The target was the HalOD1 output domain-containing protein from Halegenticoccus: MPPAKSDTEAHHFSYAEEGEVSVDVVTAVAEVIGDDPLEMKPLRDVLDPDALDELIRSMADTEGTVSFELAGCEVSVRGDGGIVVYDDS

The starting antibody Fv (each chain numbered sequentially, with H: and L: distinguishing its heavy and light residues from the target's) was: VH: QVQLVQSGAEVKKPGSSVKVSCKASGDTFDDYAVSWVRQAPGQGLEWMGGILPIYGIPNYAPKFQDTVTITADKSTNTVYMEMRSLRSEDTAVYYCASRLESDEPHSGFDPWGQGTLVTVSS VL: QSALTQPASVSGSPGQSITISCTGTSSDDGLLEYVSWYQQHPGKAPKLMIFDVSKRPSGVSNRFSGSKSGNTASLTISGLQVEDEADYYCSSNPGKKSLKVFGGGTKLTVL

Backbone model:
């Protein structure tokens, strides 16, 4: 569950089951890096946002995790409603 | 390549509201941000806010936060800017603009819509 | 007043080089990040000429170049031509806020 062997700070967010988790992911990463979400690298450059939304819904209430990198941050999305953004700075 | 076509000119009375549309053609918005920039007659450019149309995530300049609502309809590739409680000093050309297609963040505004003149007559 | 200061006007003759400045009013390093420059002819929408300080979009003449030193960004137009007569705007993200700001604009006159 922890990131690789670096001095990272974990930032914790959550998502609602009836929402689209991709929206919460973009919002969370923008908050962590202190940038305008309108100016960030698009999530679609990393993965299909609709596919992420569908996958996380299928993992509801599990300890399953999807991990990827966005805008220089490692992101972990959990089926139990958690989002963790790791900031290496 | 995205092309942006805006709705036509509007004449409004003070205290009313206006809703300007910005439709993408030639391509979909995808993850492109769309921003709104206004220009009063003889004045400079002023960023109002924008939206990520796929996610519905807006961001606003503080000056406009209470009077402007930016929304998107992904199914029609259209972004809307609604401004409420219009005053005569809101008379301006309103532009929508997209972010330059690039892997790089902060790549600037390209393309721009043709502009929509909104006249608020007292 | 805008957080980005530009001269109100500059002028030059055909063939000359001119420079338009854009100066931030804050000492924060982030004020002049991702500087862009826009050209606007009367009655037309702005056109992106430079982004990220010095990058040119496809189709923009290499007569246009951008640079930054300290808290001042510069747009340089070499080999000045009559069609370069327009208004020019810089833009940047001020301070630690991730919001776009435009400079007040510079009218370039070609004599």
């Amino acid at each position: 569950m922890p990131p690789a062997k670096s001095d990272t700070e974990a930032h914790h967010f959550s998502y609602a089951e009836e929402g689209e988790v991709s929206v919460d992911v973009v919002t969370a990463v923008a908050e962590v890096i202190g940038d305008d979400p309108l100016e960030m690298k698009p999530l679609r450059d990393v993965l299909d946002p609709d596919a992420l939304d569908e996958l996380i819904r299928s993992m509801a209430d599990t300890e399953g995790t999807v991990s990827f990198e966005l805008a220089g941050c490692e992101v972990s999305v959990r089926g139990d409603g958690g989002i963790v953004v790791y900031d290496d700075s | 390549q995205v092309q942006l076509v805006q709705s036509g000119a509007e004449v409004k009375k003070p205290g009313s509201s206006v809703k300007v549309s910005c439709k993408a053609s030639g391509d979909t918005f995808d993850d492109y941000a769309v921003s709104w920039v206004r220009q009063a007659p003889g004045q400079g450019l002023e960023w109002m806010g924008g939206i990520l149309p796929i996610y519905g995530i807006p961001n606003y300049a503080p000056k406009f936060q209470d009077t402007v609502t930016i929304t998107a309809d992904k199914s029609t590739n259209t972004v809307y800017m609604e401004m409420r409680s219009l005053r005569s000093e809101d008379t301006a050309v309103y532009y929508c603009a997209s972010r330059l297609e690039s892997d790089e963040p902060h790549s600037g505004f390209d393309p721009w819509g043709q502009g929509t003149l909104v006249t608020v007559s007292s | 007043q805008s957080a980005l200061t530009q001269p109100a006007s500059v002028s030059g003759s055909p063939g000359q080089s001119i420079t338009i400045s854009c100066t931030g009013t804050s000492s924060d390093d982030g004020l002049l990040e991702y500087v862009s420059w826009y050209q606007q002819h009367p009655g037309k929408a702005p056109k992106l000429m430079i982004f990220d300080v010095s990058k040119r979009p496809s189709g923009v003449s290499n007569r246009f170049s951008g640079s930054k030193s300290g808290n001042t960004a510069s747009l340089t137009i070499s080999g000045l031509q009559v069609e370069d007569e327009a208004d020019y705007y810089c833009s940047s993200n001020p301070g630690k806020k991730s919001l776009k700001v435009f400079g007040g604009g510079t009218k370039l006159t070609v004599l």

Every structure and effect described here was computed, not measured.

## Step 1: H:D31Y/H:G50F

The predicted affinity of the H:D31Y/H:G50F variant fell far below that of the starting design, which served as the reference. In CDR-H1, H:D31 had rested against P42 and R44 and hydrogen-bonded to the backbone of L43 and R44, while H:G50 in CDR-H2 had grazed L38. The variant could not be placed reliably on the target. The rings may have crowded the site, but neither could be blamed alone.

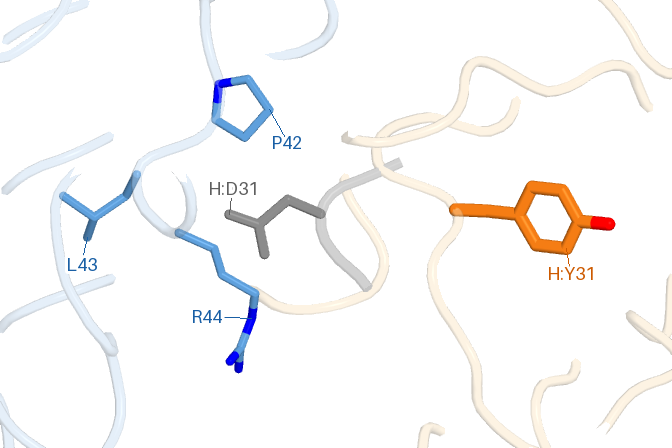
H:D31Y is overlaid on the reference pose near P42, L43 and R44, with the old side chain gray, the new orange and target residues blue. Each close-up shows one of several predicted models, with close polar atoms joined by dashes; the text counts only contacts that most of the models share.

## Step 2: H:D31W/H:S35N

Given H:D31W/H:S35N, the antibody was expected to bind less well. Tryptophan lay against R44 but lost the aspartate's hydrogen bonds and P42 contact, and H:Y55 parted from S22. H:35 only brushed L38 with either residue, so suspicion fell on the tryptophan, although it was not tested separately.

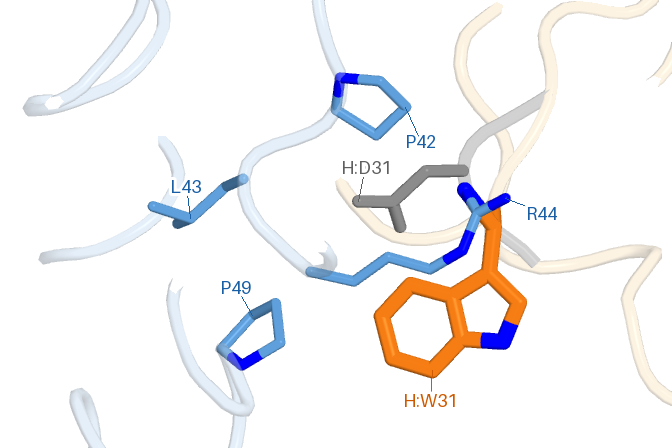
H:D31W is shown with target residues P42, L43, R44 and P49.

## Step 3: H:D31S

In a word, the prediction for H:D31S was worse. Serine kept the P42 contact but made no bonds to L43 or R44, and H:Y55 again left S22. That a small residue also fell short suggested that H:31 needed the carboxylate, a good acceptor for backbone amides and a charge match for R44.

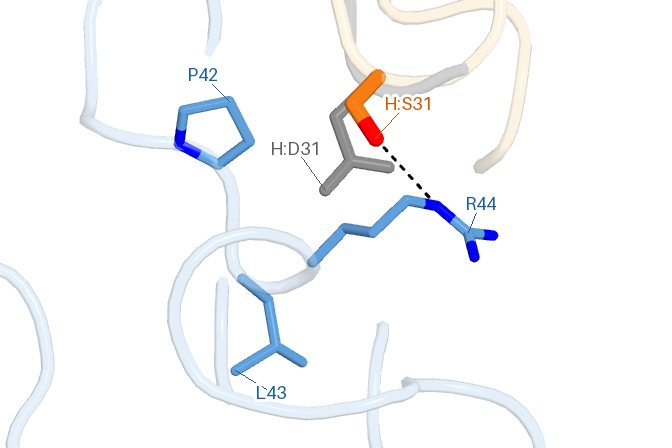
H:D31S is shown beside target residues P42, L43 and R44.

## Step 4: L:S98A

For L:S98A in CDR-L3, modelled binding was essentially unchanged, and the change was not kept. Serine had no stable target partner, and alanine merely skirted D35 and D36. The hydroxyl apparently contributed little.

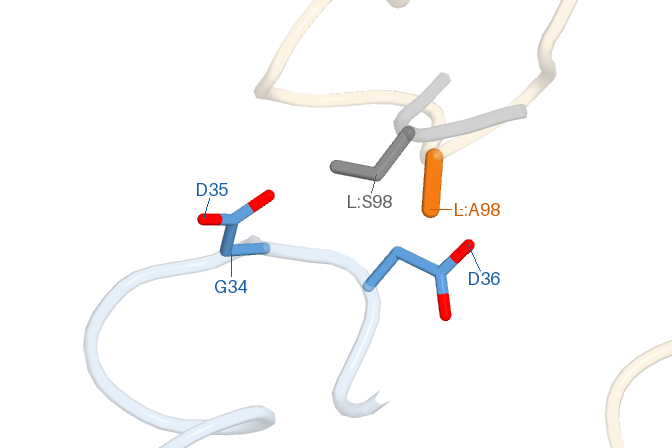
L:S98A is shown near target residues G34, D35 and D36.

## Step 5: H:R99K/H:H106A

The outcome of H:R99K/H:H106A in CDR-H3 was a predicted loss of binding. H:R99 had hydrogen-bonded to the backbone of E39 and M40, whereas lysine formed a salt bridge with E39. H:H106 had bonded to D35, leaned on E39 and joined it backbone to backbone, and alanine kept none of this. H:Y55 also lost S22. The new ion pair apparently did not cover these losses, though each change's share remained unknown.

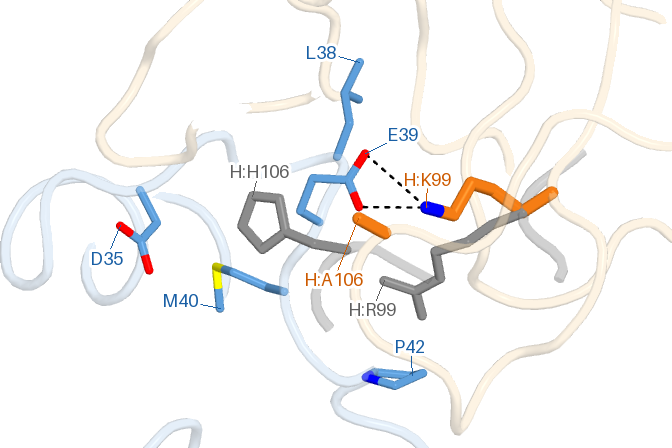
H:R99K/H:H106A is shown with target residues D35, L38, E39, M40 and P42.

## Step 6: H:P105K

The H:P105K variant's computed affinity stayed about level with the reference, which was retained. This CDR-H3 proline had lightly touched E39 and K41, and lysine found no lasting partner. Positive charge near the acidic surface evidently was not enough by itself.

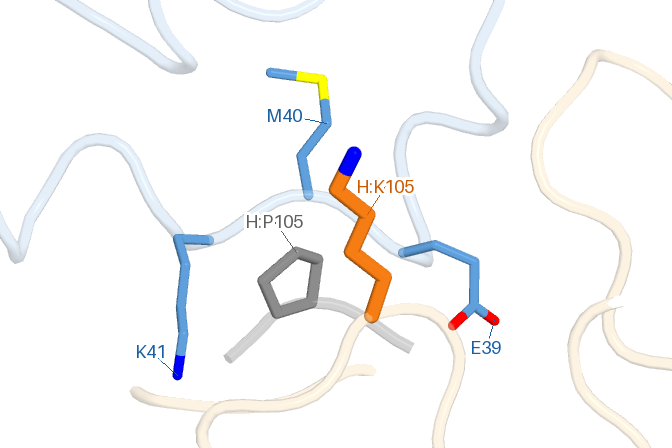
H:P105K is shown near target residues E39, M40 and K41.

## Step 7: H:H106R

With H:H106R, the antibody was predicted to bind better, and this became the reference. Arginine replaced the hydrogen bond to D35 with a salt bridge, while still lying against E39 and making a backbone hydrogen bond to it. H:R99 also gained a salt bridge with E39. A long, reliably charged side chain probably suited these carboxylates better than histidine, which is mostly neutral, or alanine, which lacks both reach and charge.

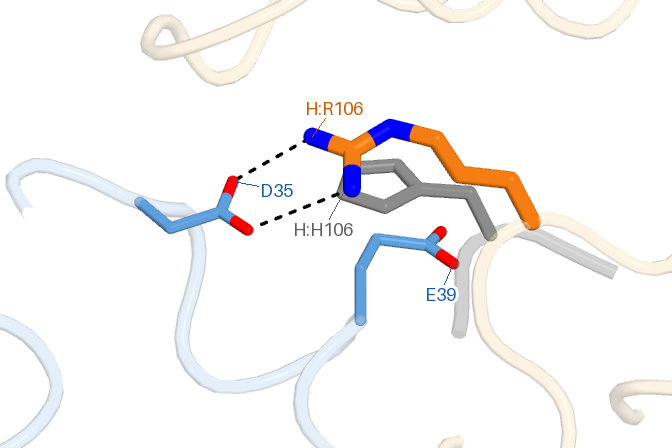
H:H106R is shown with target residues D35 and E39.

## Step 8: H:Y55F/H:E101Q

The predicted verdict on H:Y55F/H:E101Q was better, and both changes entered the reference. In CDR-H2, tyrosine had contacted S22, V23 and V26; phenylalanine held these and also reached L43 and P49. Removing the hydroxyl plausibly let the ring settle into this largely nonpolar patch. H:101 in CDR-H3 had no steady contact before or after, but this step could not separate the changes. Elsewhere, H:Y32 met P42 and H:R106 lost its backbone bond to E39.

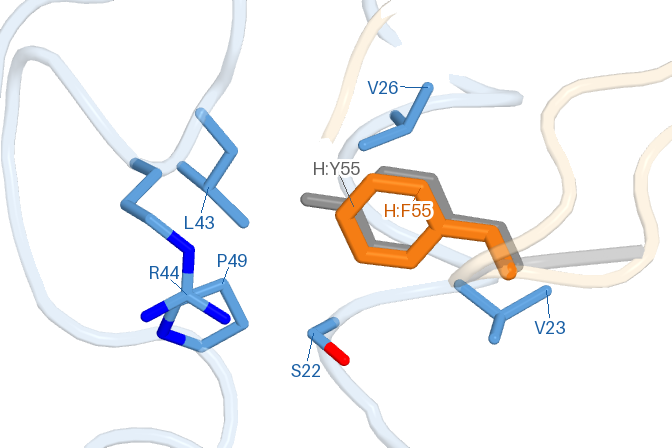
H:Y55F is shown among target residues S22, V23, V26, L43, R44 and P49.

## Step 9: H:N59R

For H:N59R in CDR-H2, modelled binding weakened relative to the reference. Asparagine had hydrogen-bonded to D36 and sat against D36 and L38. Arginine lay along P37 and L38 instead, without pairing with D36. Despite its complementary charge, it was probably too long to take over the short amide's role.

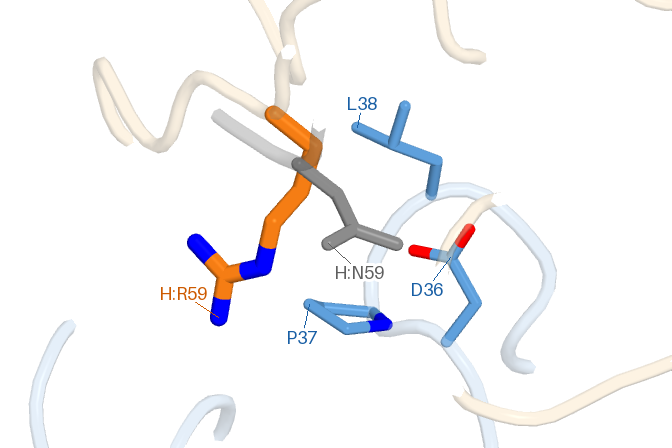
H:N59R is shown with target residues D36, P37 and L38.

## Step 10: H:I57L

H:I57L in CDR-H2 brought a loss of predicted binding. Isoleucine had spanned V23, V26 and P37, but leucine retained only P37. H:Y32 also left P42, and H:R99 traded its E39 salt bridge for a bond to the M40 backbone. Since the two residues are isomers, the position of the branch seemed to govern contact with the valines.

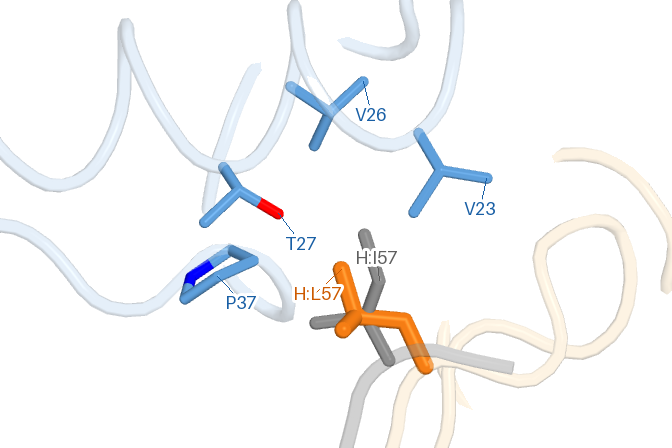
H:I57L is shown beside target residues V23, V26, T27 and P37.

## Step 11: H:I51P

The H:I51P variant's expected affinity sank far below the reference. H:I51 had only grazed L38, yet the variant yielded no trustworthy binding arrangement. Proline restricts the backbone and removes an amide hydrogen, so it may have distorted the strand leading into the contact residues of CDR-H2.

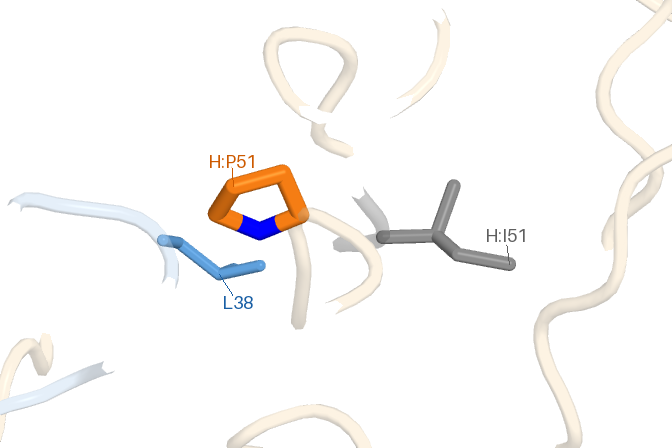
H:I51P is overlaid on the reference pose near target residue L38.

## Step 12: H:L52I

Given H:L52I, the antibody was predicted to bind far less well. Leucine in CDR-H2 had nestled against P37 and L38, whereas the isoleucine variant could not be positioned with confidence. Branching next to the backbone may have spoiled a close fit or altered the loop's shape.

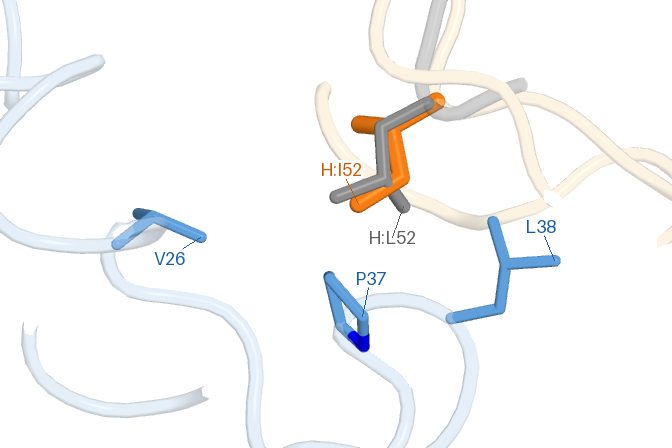
H:L52I is shown with target residues V26, P37 and L38.

## Step 13: H:F29I

In a word, the forecast for H:F29I was better, and it joined the reference. Neither residue at this CDR-H1 position made steady contact with the target. Elsewhere, H:Q101 replaced H:D31 and H:Y32 against P42, H:R106 regained its backbone bond to E39, and H:N59 left L38. A smaller side chain may have reseated the loop, but the contacts did not clearly explain the gain.

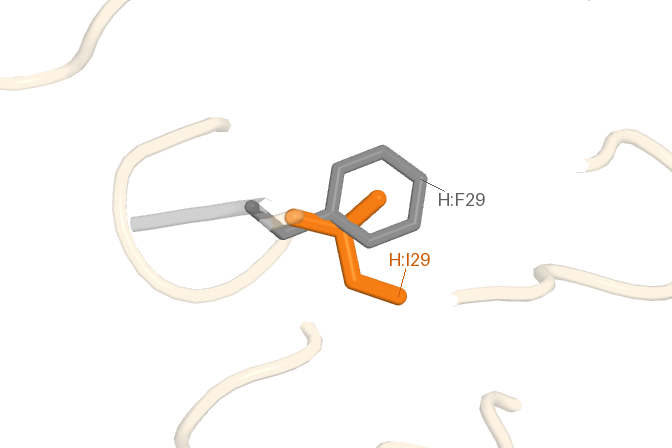
H:F29I is shown with no target residue close enough to draw.

## Step 14: H:L52M/L:G95K

For H:L52M/L:G95K, computed binding was much weaker than in the reference. Methionine kept L38 but lost P37. In CDR-L3, lysine rested against D35, which glycine had only brushed, but formed no salt bridge. H:N59 shifted its packing from D36 to L38, H:Q101 left P42, and H:R106 lost its backbone bond. Together with step 12, this suggested a need for leucine's shape, although the lysine may have contributed.

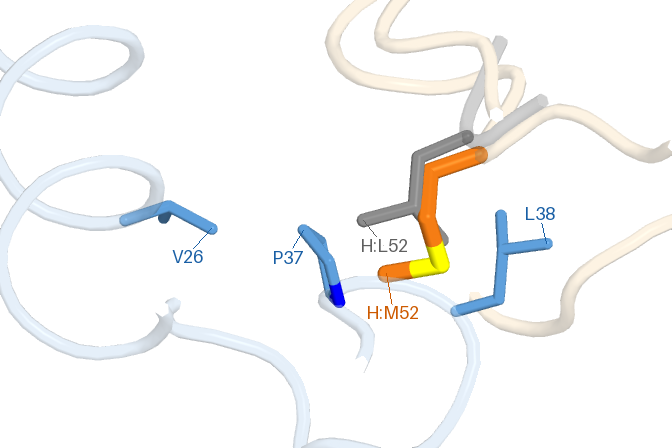
H:L52M is shown with target residues V26, P37 and L38.

## Step 15: H:F55Y

The result of H:F55Y was a decline in predicted binding. With the hydroxyl restored, the ring kept V23 and V26 but lost S22, L43 and P49. Because H:Q101 remained, this reversal isolated the preference for phenylalanine, probably reflecting the cost of burying a polar group among hydrocarbon side chains.

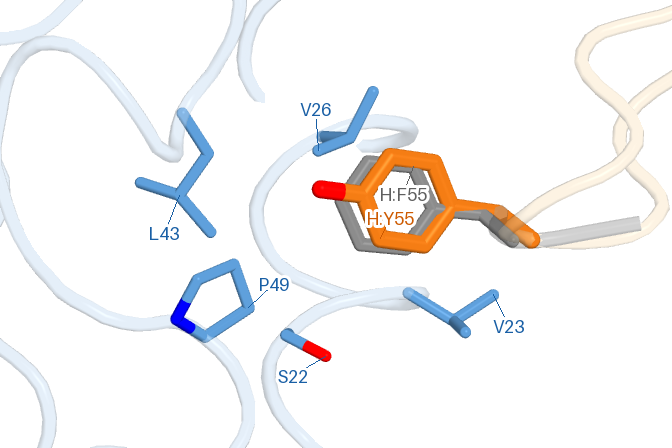
H:F55Y is shown among target residues S22, V23, V26, L43 and P49.

## Step 16: H:V34A

The H:V34A variant's modelled affinity dropped far below the reference. Both residues made only glancing contact with L38, so direct contacts did not explain the loss. This CDR-H1 position usually faces the antibody's core, where alanine may have left a cavity and loosened the loop's support.

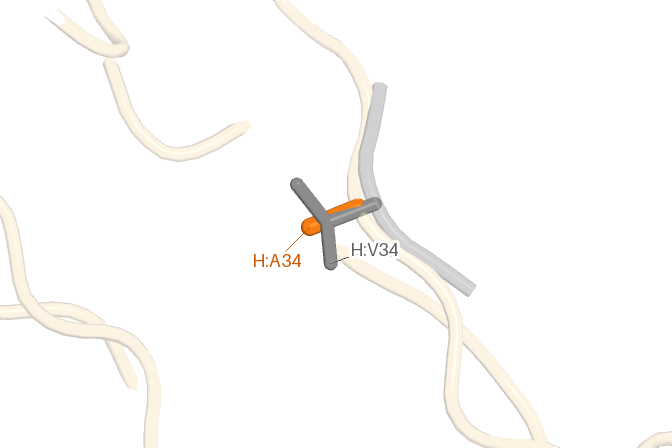
H:V34A is shown with no target residue near enough to appear.

## The resulting design

The best design came from step 13 and carried H:F29I/H:Y55F/H:E101Q/H:H106R. Its interface was confidently modelled, and it was predicted to bind far better than the starting antibody. Its sequence was: VH: QVQLVQSGAEVKKPGSSVKVSCKASGDTIDDYAVSWVRQAPGQGLEWMGGILPIFGIPNYAPKFQDTVTITADKSTNTVYMEMRSLRSEDTAVYYCASRLQSDEPRSGFDPWGQGTLVTVSS VL: QSALTQPASVSGSPGQSITISCTGTSSDDGLLEYVSWYQQHPGKAPKLMIFDVSKRPSGVSNRFSGSKSGNTASLTISGLQVEDEADYYCSSNPGKKSLKVFGGGTKLTVL

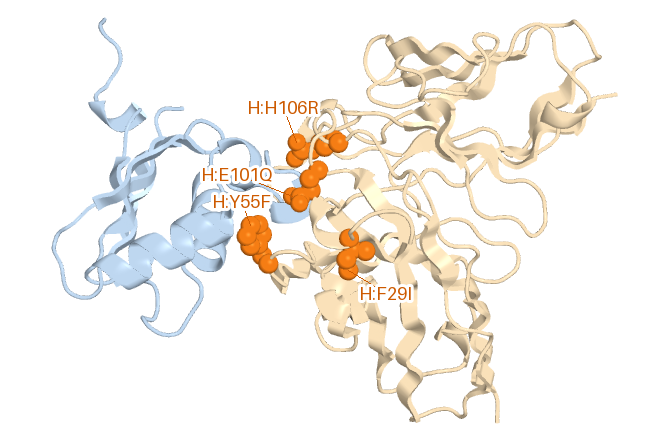
The final complex is shown with the target pale blue, the antibody pale orange and the changed side chains as orange spheres.

The predictions favored closely fitted nonpolar side chains in CDR-H2: phenylalanine at H:55 against V23, V26, L43 and P49, isoleucine at H:57 against the valines and P37, and leucine at H:52 against P37 and L38, with H:A33 also meeting L38.

They also favored well-placed partners for the target's charges. In the final model, H:R106 paired with D35, H:R99 with E39, L:K100 with D36 and E39, and H:D31 with R44. The short amides of H:N59 and L:N93 hydrogen-bonded to D36 and E39, respectively.

Behind the interface, the predictions preferred isoleucine to phenylalanine at H:29 and disfavored proline at H:51 and alanine at H:34. At the interface, they argued against removing the carboxylate at H:31, adding a hydroxyl at H:55, placing arginine at H:59, or treating leucine and isoleucine as interchangeable at H:52 and H:57.